# Tuning a nanobody against Hydrogenobaculum Skp

The starting design is a 117-residue nanobody that sits against a mostly helical surface of Skp, a periplasmic chaperone for outer membrane proteins, from an unclassified Hydrogenobaculum. Every structure and binding effect described here is computed rather than measured.

Target: MKNLKKMLKASALAVGLLSVLSASSYAGGFACVDTQEVMQKSTFAESLGKSLNDKVSEIRQKLKSYETELQNLQKEIESKAISKQAKKQKIKEYEDLRLKALEYQQDAQKELQAMQEKAGKEFTEALKNAVTSYAKSHNLEGVFDCNQMLYTGNLDITPSIIKTIDSAHK

Starting binder: QVQLQESGGGLVQAGGSLRLSCAASGSTFGINAMGWYRQAPGKQRELVAVISGRTTKYADSVKGRFTISRDNAKNTVYLQMDSLRPEDTAVYYCNAKDLYVGDLEYWGQGTQVTVSS

A model of the two together, with the target as the first chain:
Amino acid sequence: MKNLKKMLKASALAVGLLSVLSASSYAGGFACVDTQEVMQKSTFAESLGKSLNDKVSEIRQKLKSYETELQNLQKEIESKAISKQAKKQKIKEYEDLRLKALEYQQDAQKELQAMQEKAGKEFTEALKNAVTSYAKSHNLEGVFDCNQMLYTGNLDITPSIIKTIDSAHK
Amino acid sequence: QVQLQESGGGLVQAGGSLRLSCAASGSTFGINAMGWYRQAPGKQRELVAVISGRTTKYADSVKGRFTISRDNAKNTVYLQMDSLRPEDTAVYYCNAKDLYVGDLEYWGQGTQVTVSS
């Protein structure tokens, strides 16, 4: 009975050593990244989004300023206390301001579109670089979007990719 | 500027199925939630399904019959519509919402779904 227990303990030690060697045999494989989650949680992505949001807020405030001034001019034009000469002057001011507001809106739309395109290129490049760097350093054969997998298990590297992006873009 | 292109609408008998697709193109950075709304004649536009990341939400009237899914690489959202009923007849609109810019959203032109009894 004592010799059998010693043999069982020796077998357990041999299995333990094989377990350590087996851990290194999983080099290579696949992972997934949820690109929407990277966009939602990356501080780099947030900084790109903030620049766009600030620009939209500026545009909205300027357009509201034009709208208010046009409304005020319209009320003055409709006033019974205004002379024909003053009314003609106010109509011209209204028309000139309306054209200026339209030009601003067109220019602002073009500028916003260019900013959106640039932000998209910067985010896509940052994501591609982080995924490629992570895949090479972990000997991965490929990286999928997580939404293409029925089950991700331990293959989801989204948090690591967010950290990589944000560390690279402080 | 984001353009949404719907496809997959049509005429189908009750109990049948349709699959709607909506591809987003253009400057899609910041697009977060995508989904489907519908408007029947004389009714207000109503939410059908929305997906944001891996989270989905459905109108009570379509739960268990409709499935929303998204392919992030293609910026495309799908609506699998099973067990269709005549009351599902509507114009279906794709919608996309910006994560960062409040109140910024985009709409498709809509696709007609007609369910005959």

Numbering runs sequentially along each chain, with no antibody scheme. In the binder's CDR1, Phe29 nestles among the target's Met39, Ala45, Leu48, Leu52, Ala119, Gly120 and Phe123. CDR2's Arg54 pairs with an acidic patch, and CDR3 runs along the target from Met39 to Arg60. The binder's framework adds hydrogen bonds from Arg70 to the target's Asn147 and from Asn72 to its Asp145.

Each mutant is made from the best design so far and compared with it.

## D103E

D103E: keep or toss, binding-wise? Toss; predicted binding worsens sharply. The binder's Asp103, in CDR3, only grazes the target's Arg60, and with glutamate the complex cannot be modelled reliably. The swap keeps the charge and adds just one methylene, so that faint contact does not explain the loss.

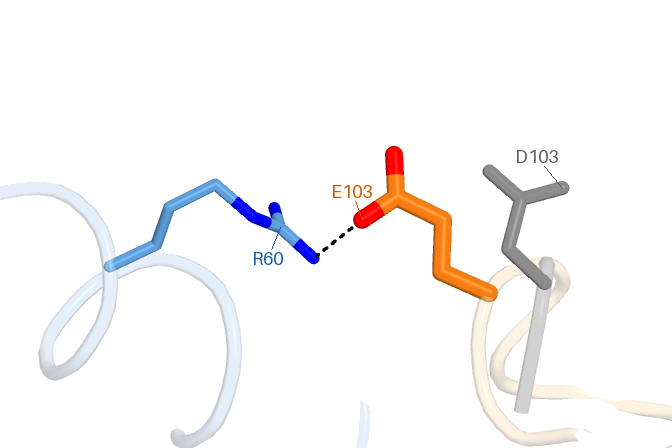
D103E beside the target's Arg60, with the old side chain gray, the new one orange and target residues blue. Each close-up shows one of several predicted models, with close polar atoms joined by dashes; the text follows the consensus of the predictions, so the two can differ.

## N32Q

Can I order N32Q without worrying about losing binding? No, binding is expected to drop. In CDR1, Asn32 rests against the target's Gln40 and hydrogen-bonds to it. The longer glutamine merely brushes Gln36 and Gln40, and the binder's Gly102 loses its backbone hydrogen bond to the target's Arg60. The extra length may unsettle the fit.

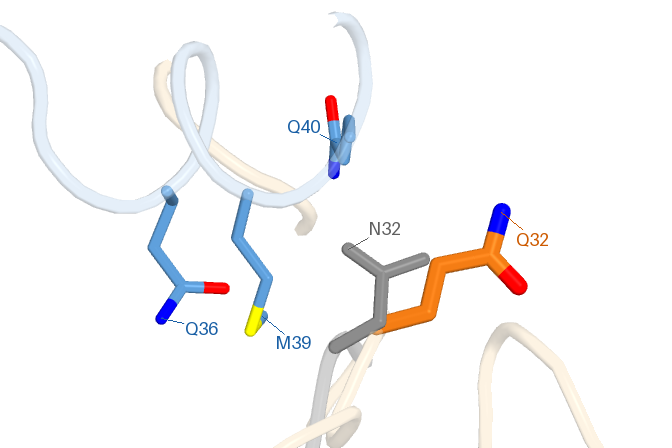
N32Q with the target's Gln36, Met39 and Gln40.

## S52A and V101Y

Should S52A with V101Y be considered a gain-of-binding mutant? No, it is predicted to lose binding heavily. The binder's Ser52 in CDR2 skims the target's Gln40, while Val101 in CDR3 lies against the target's Leu52, Asn53 and Val56. The mutant has no dependable placement. A tyrosine ring could crowd that helix, but neither swap can be blamed separately.

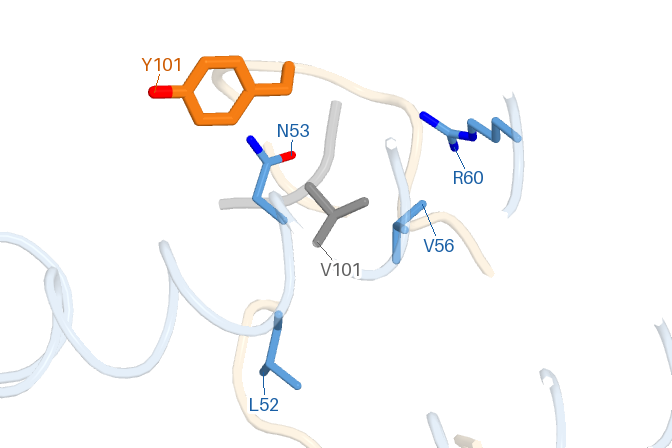
V101Y overlaid on the earlier design's pose, with the target's Leu52, Asn53, Val56 and Arg60.

## F29L

Would F29L disrupt binding to the target? Yes, severely, in the prediction. The binder's Phe29 fills the hydrophobic pocket lined by the target's Met39, Leu48, Leu52 and Phe123, and with leucine no convincing complex emerges. Leucine is also nonpolar, which suggests that the pocket needs the ring's size and flat shape as well.

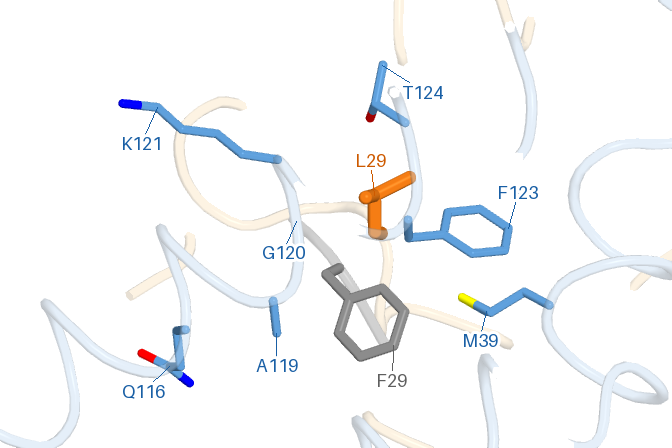
F29L placed on the earlier design's pose, among target residues including Met39, Ala119, Gly120 and Phe123.

## N32G

In which direction does N32G push predicted binding? Upward. The binder gives up Asn32's hydrogen bond to the target's Gln40, and glycine has only a glancing contact with Gln36. Elsewhere, the binder's Asn72 gains a hydrogen bond to the target's Asn147. Less bulk or more backbone freedom may let the nanobody settle better. This mutant becomes the best design so far.

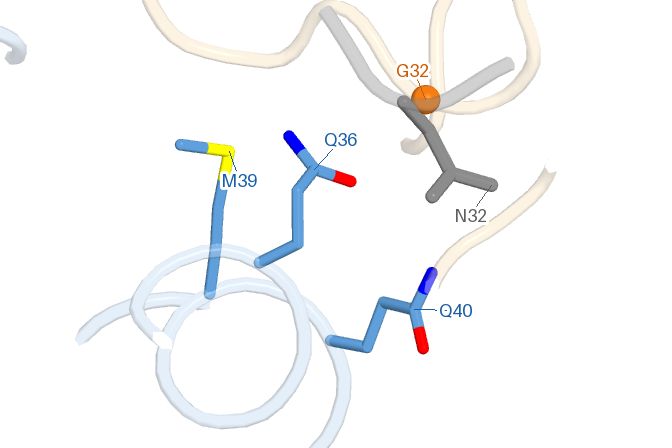
N32G with the target's Gln36, Met39 and Gln40.

## G53L

Hypothetically, would G53L make this binder worse at binding the target or better? Much worse, as modelled. Gly53 in CDR2 passes lightly by the target's Gln36 and Gln40. Leucine presses against Gln36 and Glu37, while the binder's Gln1 loses contact with the target's Gln116. A greasy side chain against this polar surface may displace the binder, so added contact need not help.

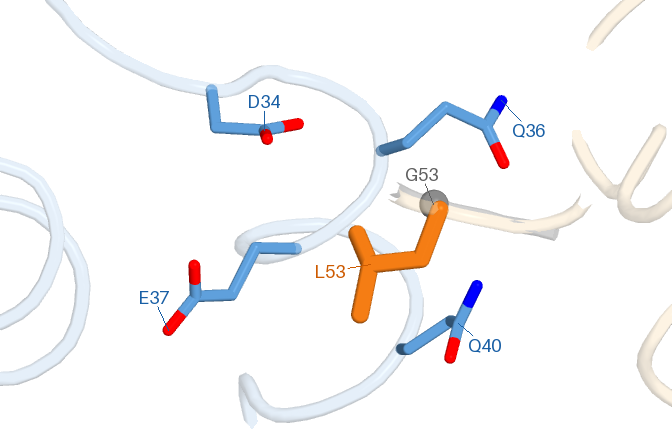
G53L near the target's Asp34, Gln36, Glu37 and Gln40.

## R54M

Is R54M one to keep or toss? Toss; computed binding falls steeply. The binder's Arg54 forms salt bridges with the target's Asp34, Glu37 and Asp156. Methionine is long and flexible too, but uncharged, and the mutant finds no reliable position. Losing those bridges is a likely contributor.

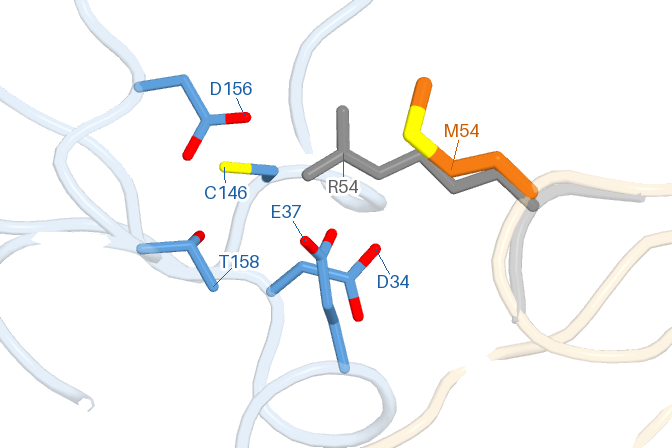
R54M overlaid on the earlier design's pose, near target residues including Asp34, Glu37 and Asp156.

## G32H

Can I order G32H and count on keeping binding? No, a large drop is predicted. Where the binder's glycine just brushes the target's Gln36, histidine leans on Gln40. The binder's Asn72 gains a hydrogen bond to the target's Thr35, but its Gln1 and Leu99 lose contact with the target's Gln116 and Met39, respectively. Together with the asparagine and glutamine results, this suggests that bulk at position 32 is costly.

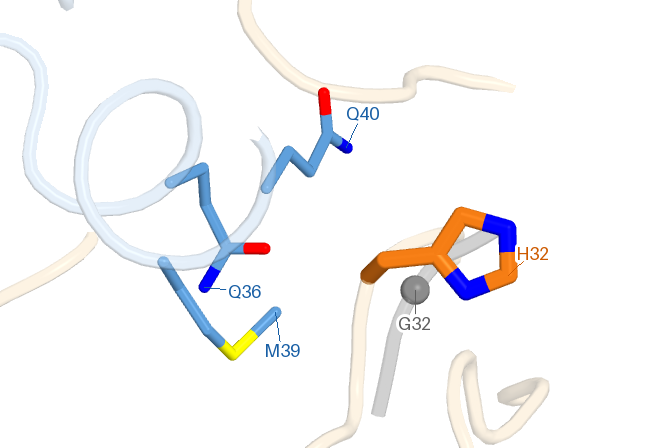
G32H with the target's Gln36, Met39 and Gln40.

## G53Y and V101N

Does G53Y with V101N count as a gain-of-binding mutant? No, its predicted binding is far weaker. Tyrosine spreads over the target's Gln36, Glu37 and Gln40, where the binder's Gly53 makes little contact. At binder position 101, asparagine keeps valine's contact with the target's Asn53 but loses Val56. The binder's Gly102 also loses its hydrogen bond to the target's Arg60. Crowding at 53 would fit the G53L result, though either swap could contribute.

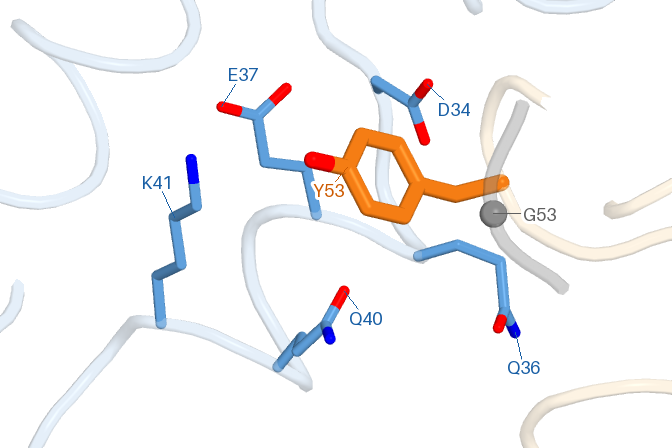
G53Y near the target's Asp34, Gln36, Glu37, Gln40 and Lys41.

## F29R

Would F29R disrupt binding? Yes, the modelled disruption is severe. The binder's phenyl ring, held among the target's Met39, Leu48, Leu52 and Phe123, gives way to a charged chain, and no trustworthy arrangement is found. Burying a charge is generally costly. Since leucine also fares badly, the pocket seems to select for both shape and nonpolar character.

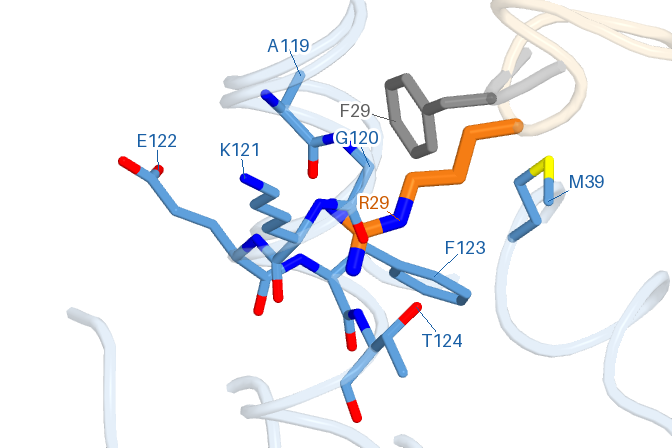
F29R placed on the earlier design's pose, among target residues including Met39, Ala119, Gly120 and Phe123.

## Y100F

Which way does Y100F push predicted binding? Nowhere; it stays about level. Tyr100 in CDR3 lies on the target's Ala45, Glu46 and Gly49 and hydrogen-bonds to the Met39 backbone. Phenylalanine loses that bond but keeps the packing and touches Met39, while the binder's Arg70 gains a hydrogen bond to the target's Gln36. The ring appears to matter more than its hydroxyl. The best design so far retains tyrosine.

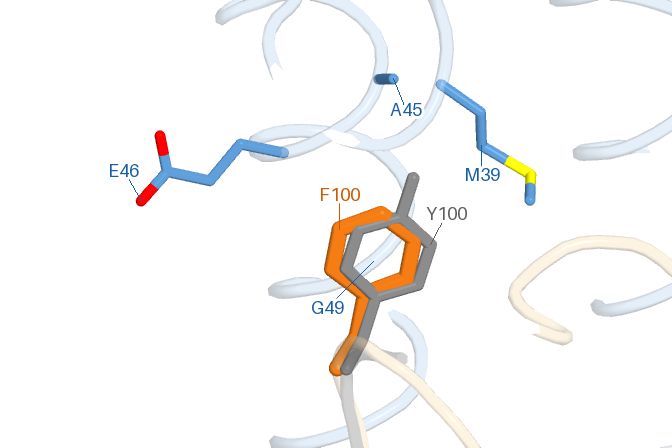
Y100F with the target's Met39, Ala45, Glu46 and Gly49.

## G30V and G53L

Would G30V with G53L make the binder worse or better? Far worse, by prediction. The binder's Gly30 in CDR1 grazes the target's Met39, and its Gly53 skims the target's Gln36 and Gln40. With both enlarged, the complex cannot be placed with confidence. G53L is damaging alone, so this mutant says little about valine at 30.

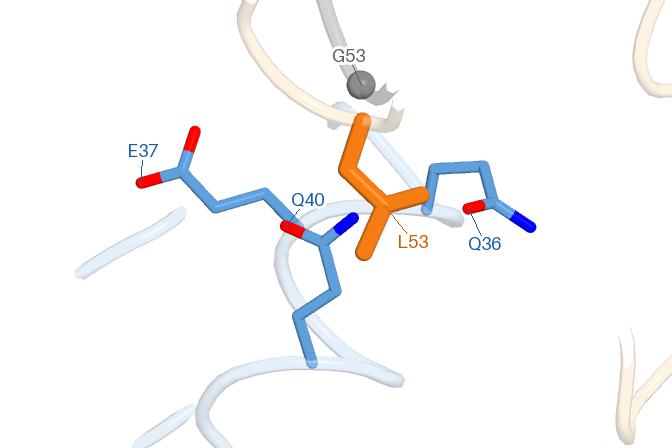
G53L overlaid on the earlier design's pose, with the target's Gln36, Glu37 and Gln40.

## R54E

R54E: keep or toss? Toss; predicted binding worsens. The binder's salt bridges to the target's Asp34, Glu37 and Asp156 disappear, and glutamate puts a negative charge close to Asp34. Both swaps at this position suggest that the patch prefers a positive partner. The contacts do not explain why reversing the charge costs less than removing it with methionine.

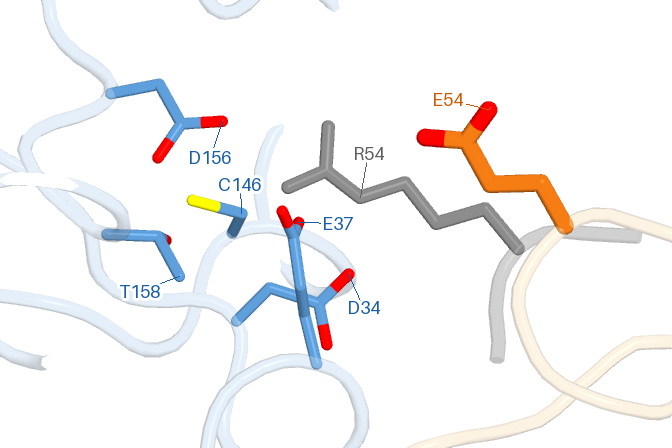
R54E near target residues including Asp34, Glu37 and Asp156.

## G32P and Y100W

Can I order G32P with Y100W without risking binding? No, binding is expected to fall a long way. The binder's Gly32 lightly meets the target's Gln36, and its Tyr100 lies along the target's Ala45, Glu46 and Gly49. The mutant yields no credible complex. Proline restricts the backbone and tryptophan needs more room than tyrosine, so either or both could be responsible.

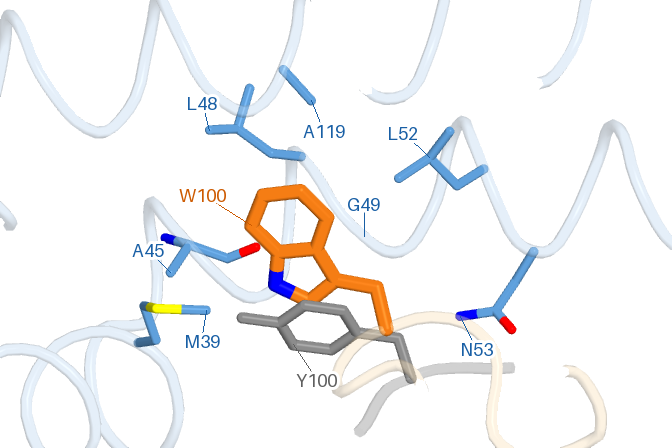
Y100W placed on the earlier design's pose, among target residues including Met39, Ala45, Leu48 and Gly49.

## G30Y

Should G30Y be considered a gain-of-binding mutant? No, it suffers a large predicted loss. The binder's Gly30 makes only slight contact with the target's Met39, and with tyrosine the binding position is uncertain. Right beside the binder's Phe29, there may be no room for another ring, or the loop may need glycine's flexibility.

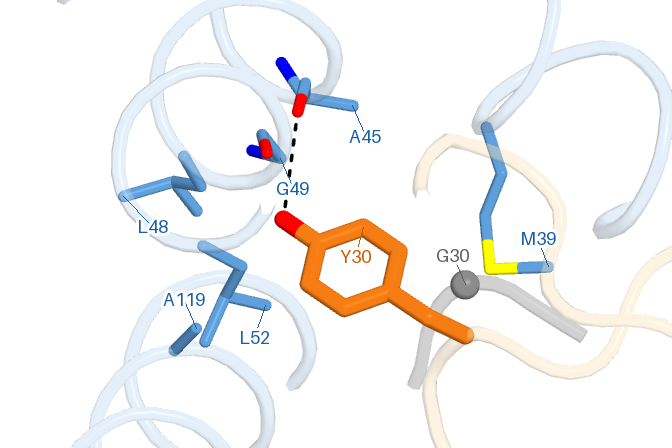
G30Y overlaid on the earlier design's pose, among target residues including Met39, Ala45, Leu48 and Leu52.

## G102D

Would G102D disrupt binding to the target? No, it enhances predicted binding. The backbone of Gly102 in CDR3 hydrogen-bonds to the target's Arg60. Aspartate keeps that bond and adds a backbone hydrogen bond to the target's Asn53. A negative charge may suit the neighborhood of Arg60, but no salt bridge appears, so the swap may work by steadying the loop. It joins N32G in the best design so far.

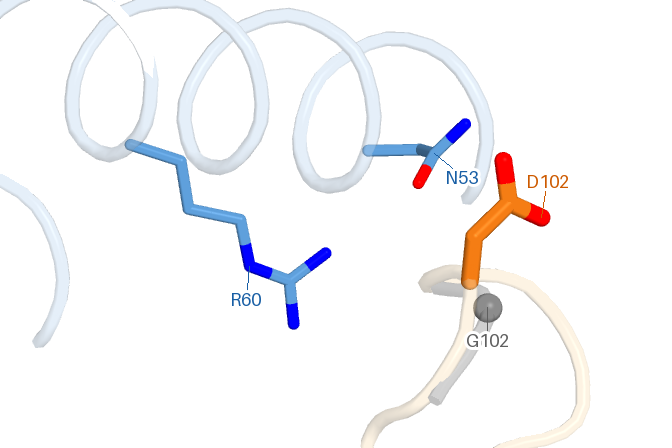
G102D with the target's Asn53 and Arg60.

## S52N and L99H

In which direction do S52N and L99H together push predicted binding? Upward. The binder's Ser52 hardly reaches the target's Gln40, whereas asparagine hydrogen-bonds to it. In CDR3, histidine at 99 keeps leucine's contacts with the target's Met39 and Gln40. The binder's Tyr100 gains hydrogen bonds to the target's backbone at Gln40 and Glu46, and the backbone of its Asp103 bonds to the target's Arg60. The polar pair may suit the surroundings of Gln40, though the credit cannot be divided. Both swaps are carried forward.

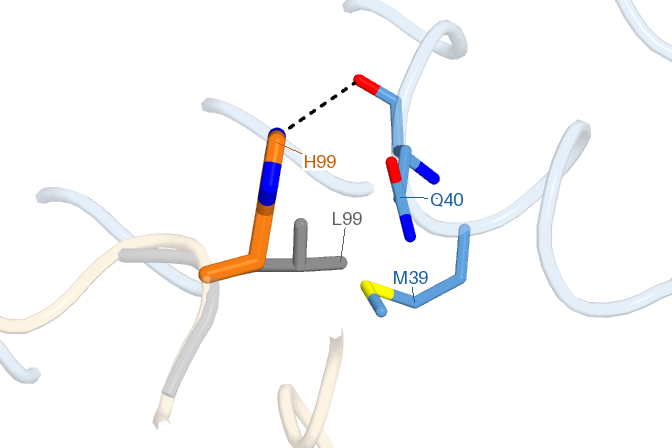
L99H with the target's Met39 and Gln40.

## The resulting design

The overall best design carries N32G, S52N, L99H and G102D. Its predicted binding is far better than that of the starting design, and its interface is modelled with confidence.

Final binder: QVQLQESGGGLVQAGGSLRLSCAASGSTFGIGAMGWYRQAPGKQRELVAVINGRTTKYADSVKGRFTISRDNAKNTVYLQMDSLRPEDTAVYYCNAKDHYVDDLEYWGQGTQVTVSS

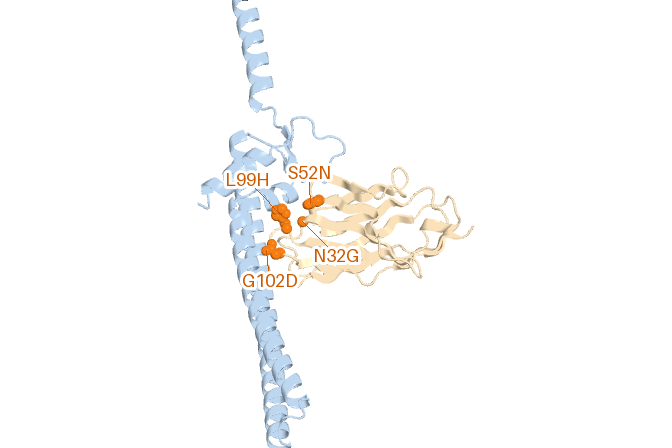
The whole final complex, with the target pale blue, the binder pale orange and side chains that differ from the start as orange spheres.

## What this target wants

The predictions favor two anchors on the binder: phenylalanine at 29 for the target's hydrophobic pocket, and arginine at 54 for the target's Asp34, Glu37 and Asp156. Leucine or arginine at 29, and methionine or glutamate at 54, are best avoided.

They also favor glycine at binder positions 30, 32 and 53, where larger side chains fare worse even when they add contact.

In CDR3, the models favor an aromatic ring at 100, with tyrosine and phenylalanine about equal where compared, and aspartate at 102 near the target's Asn53 and Arg60. Aspartate is preferred to glutamate at 103. Valine at 101 is the cautious choice against the target's Leu52 and Val56, though its replacements appear only in double mutants. Around the target's Gln40, the predictions favor asparagine at binder position 52 and histidine at 99, taken as a pair.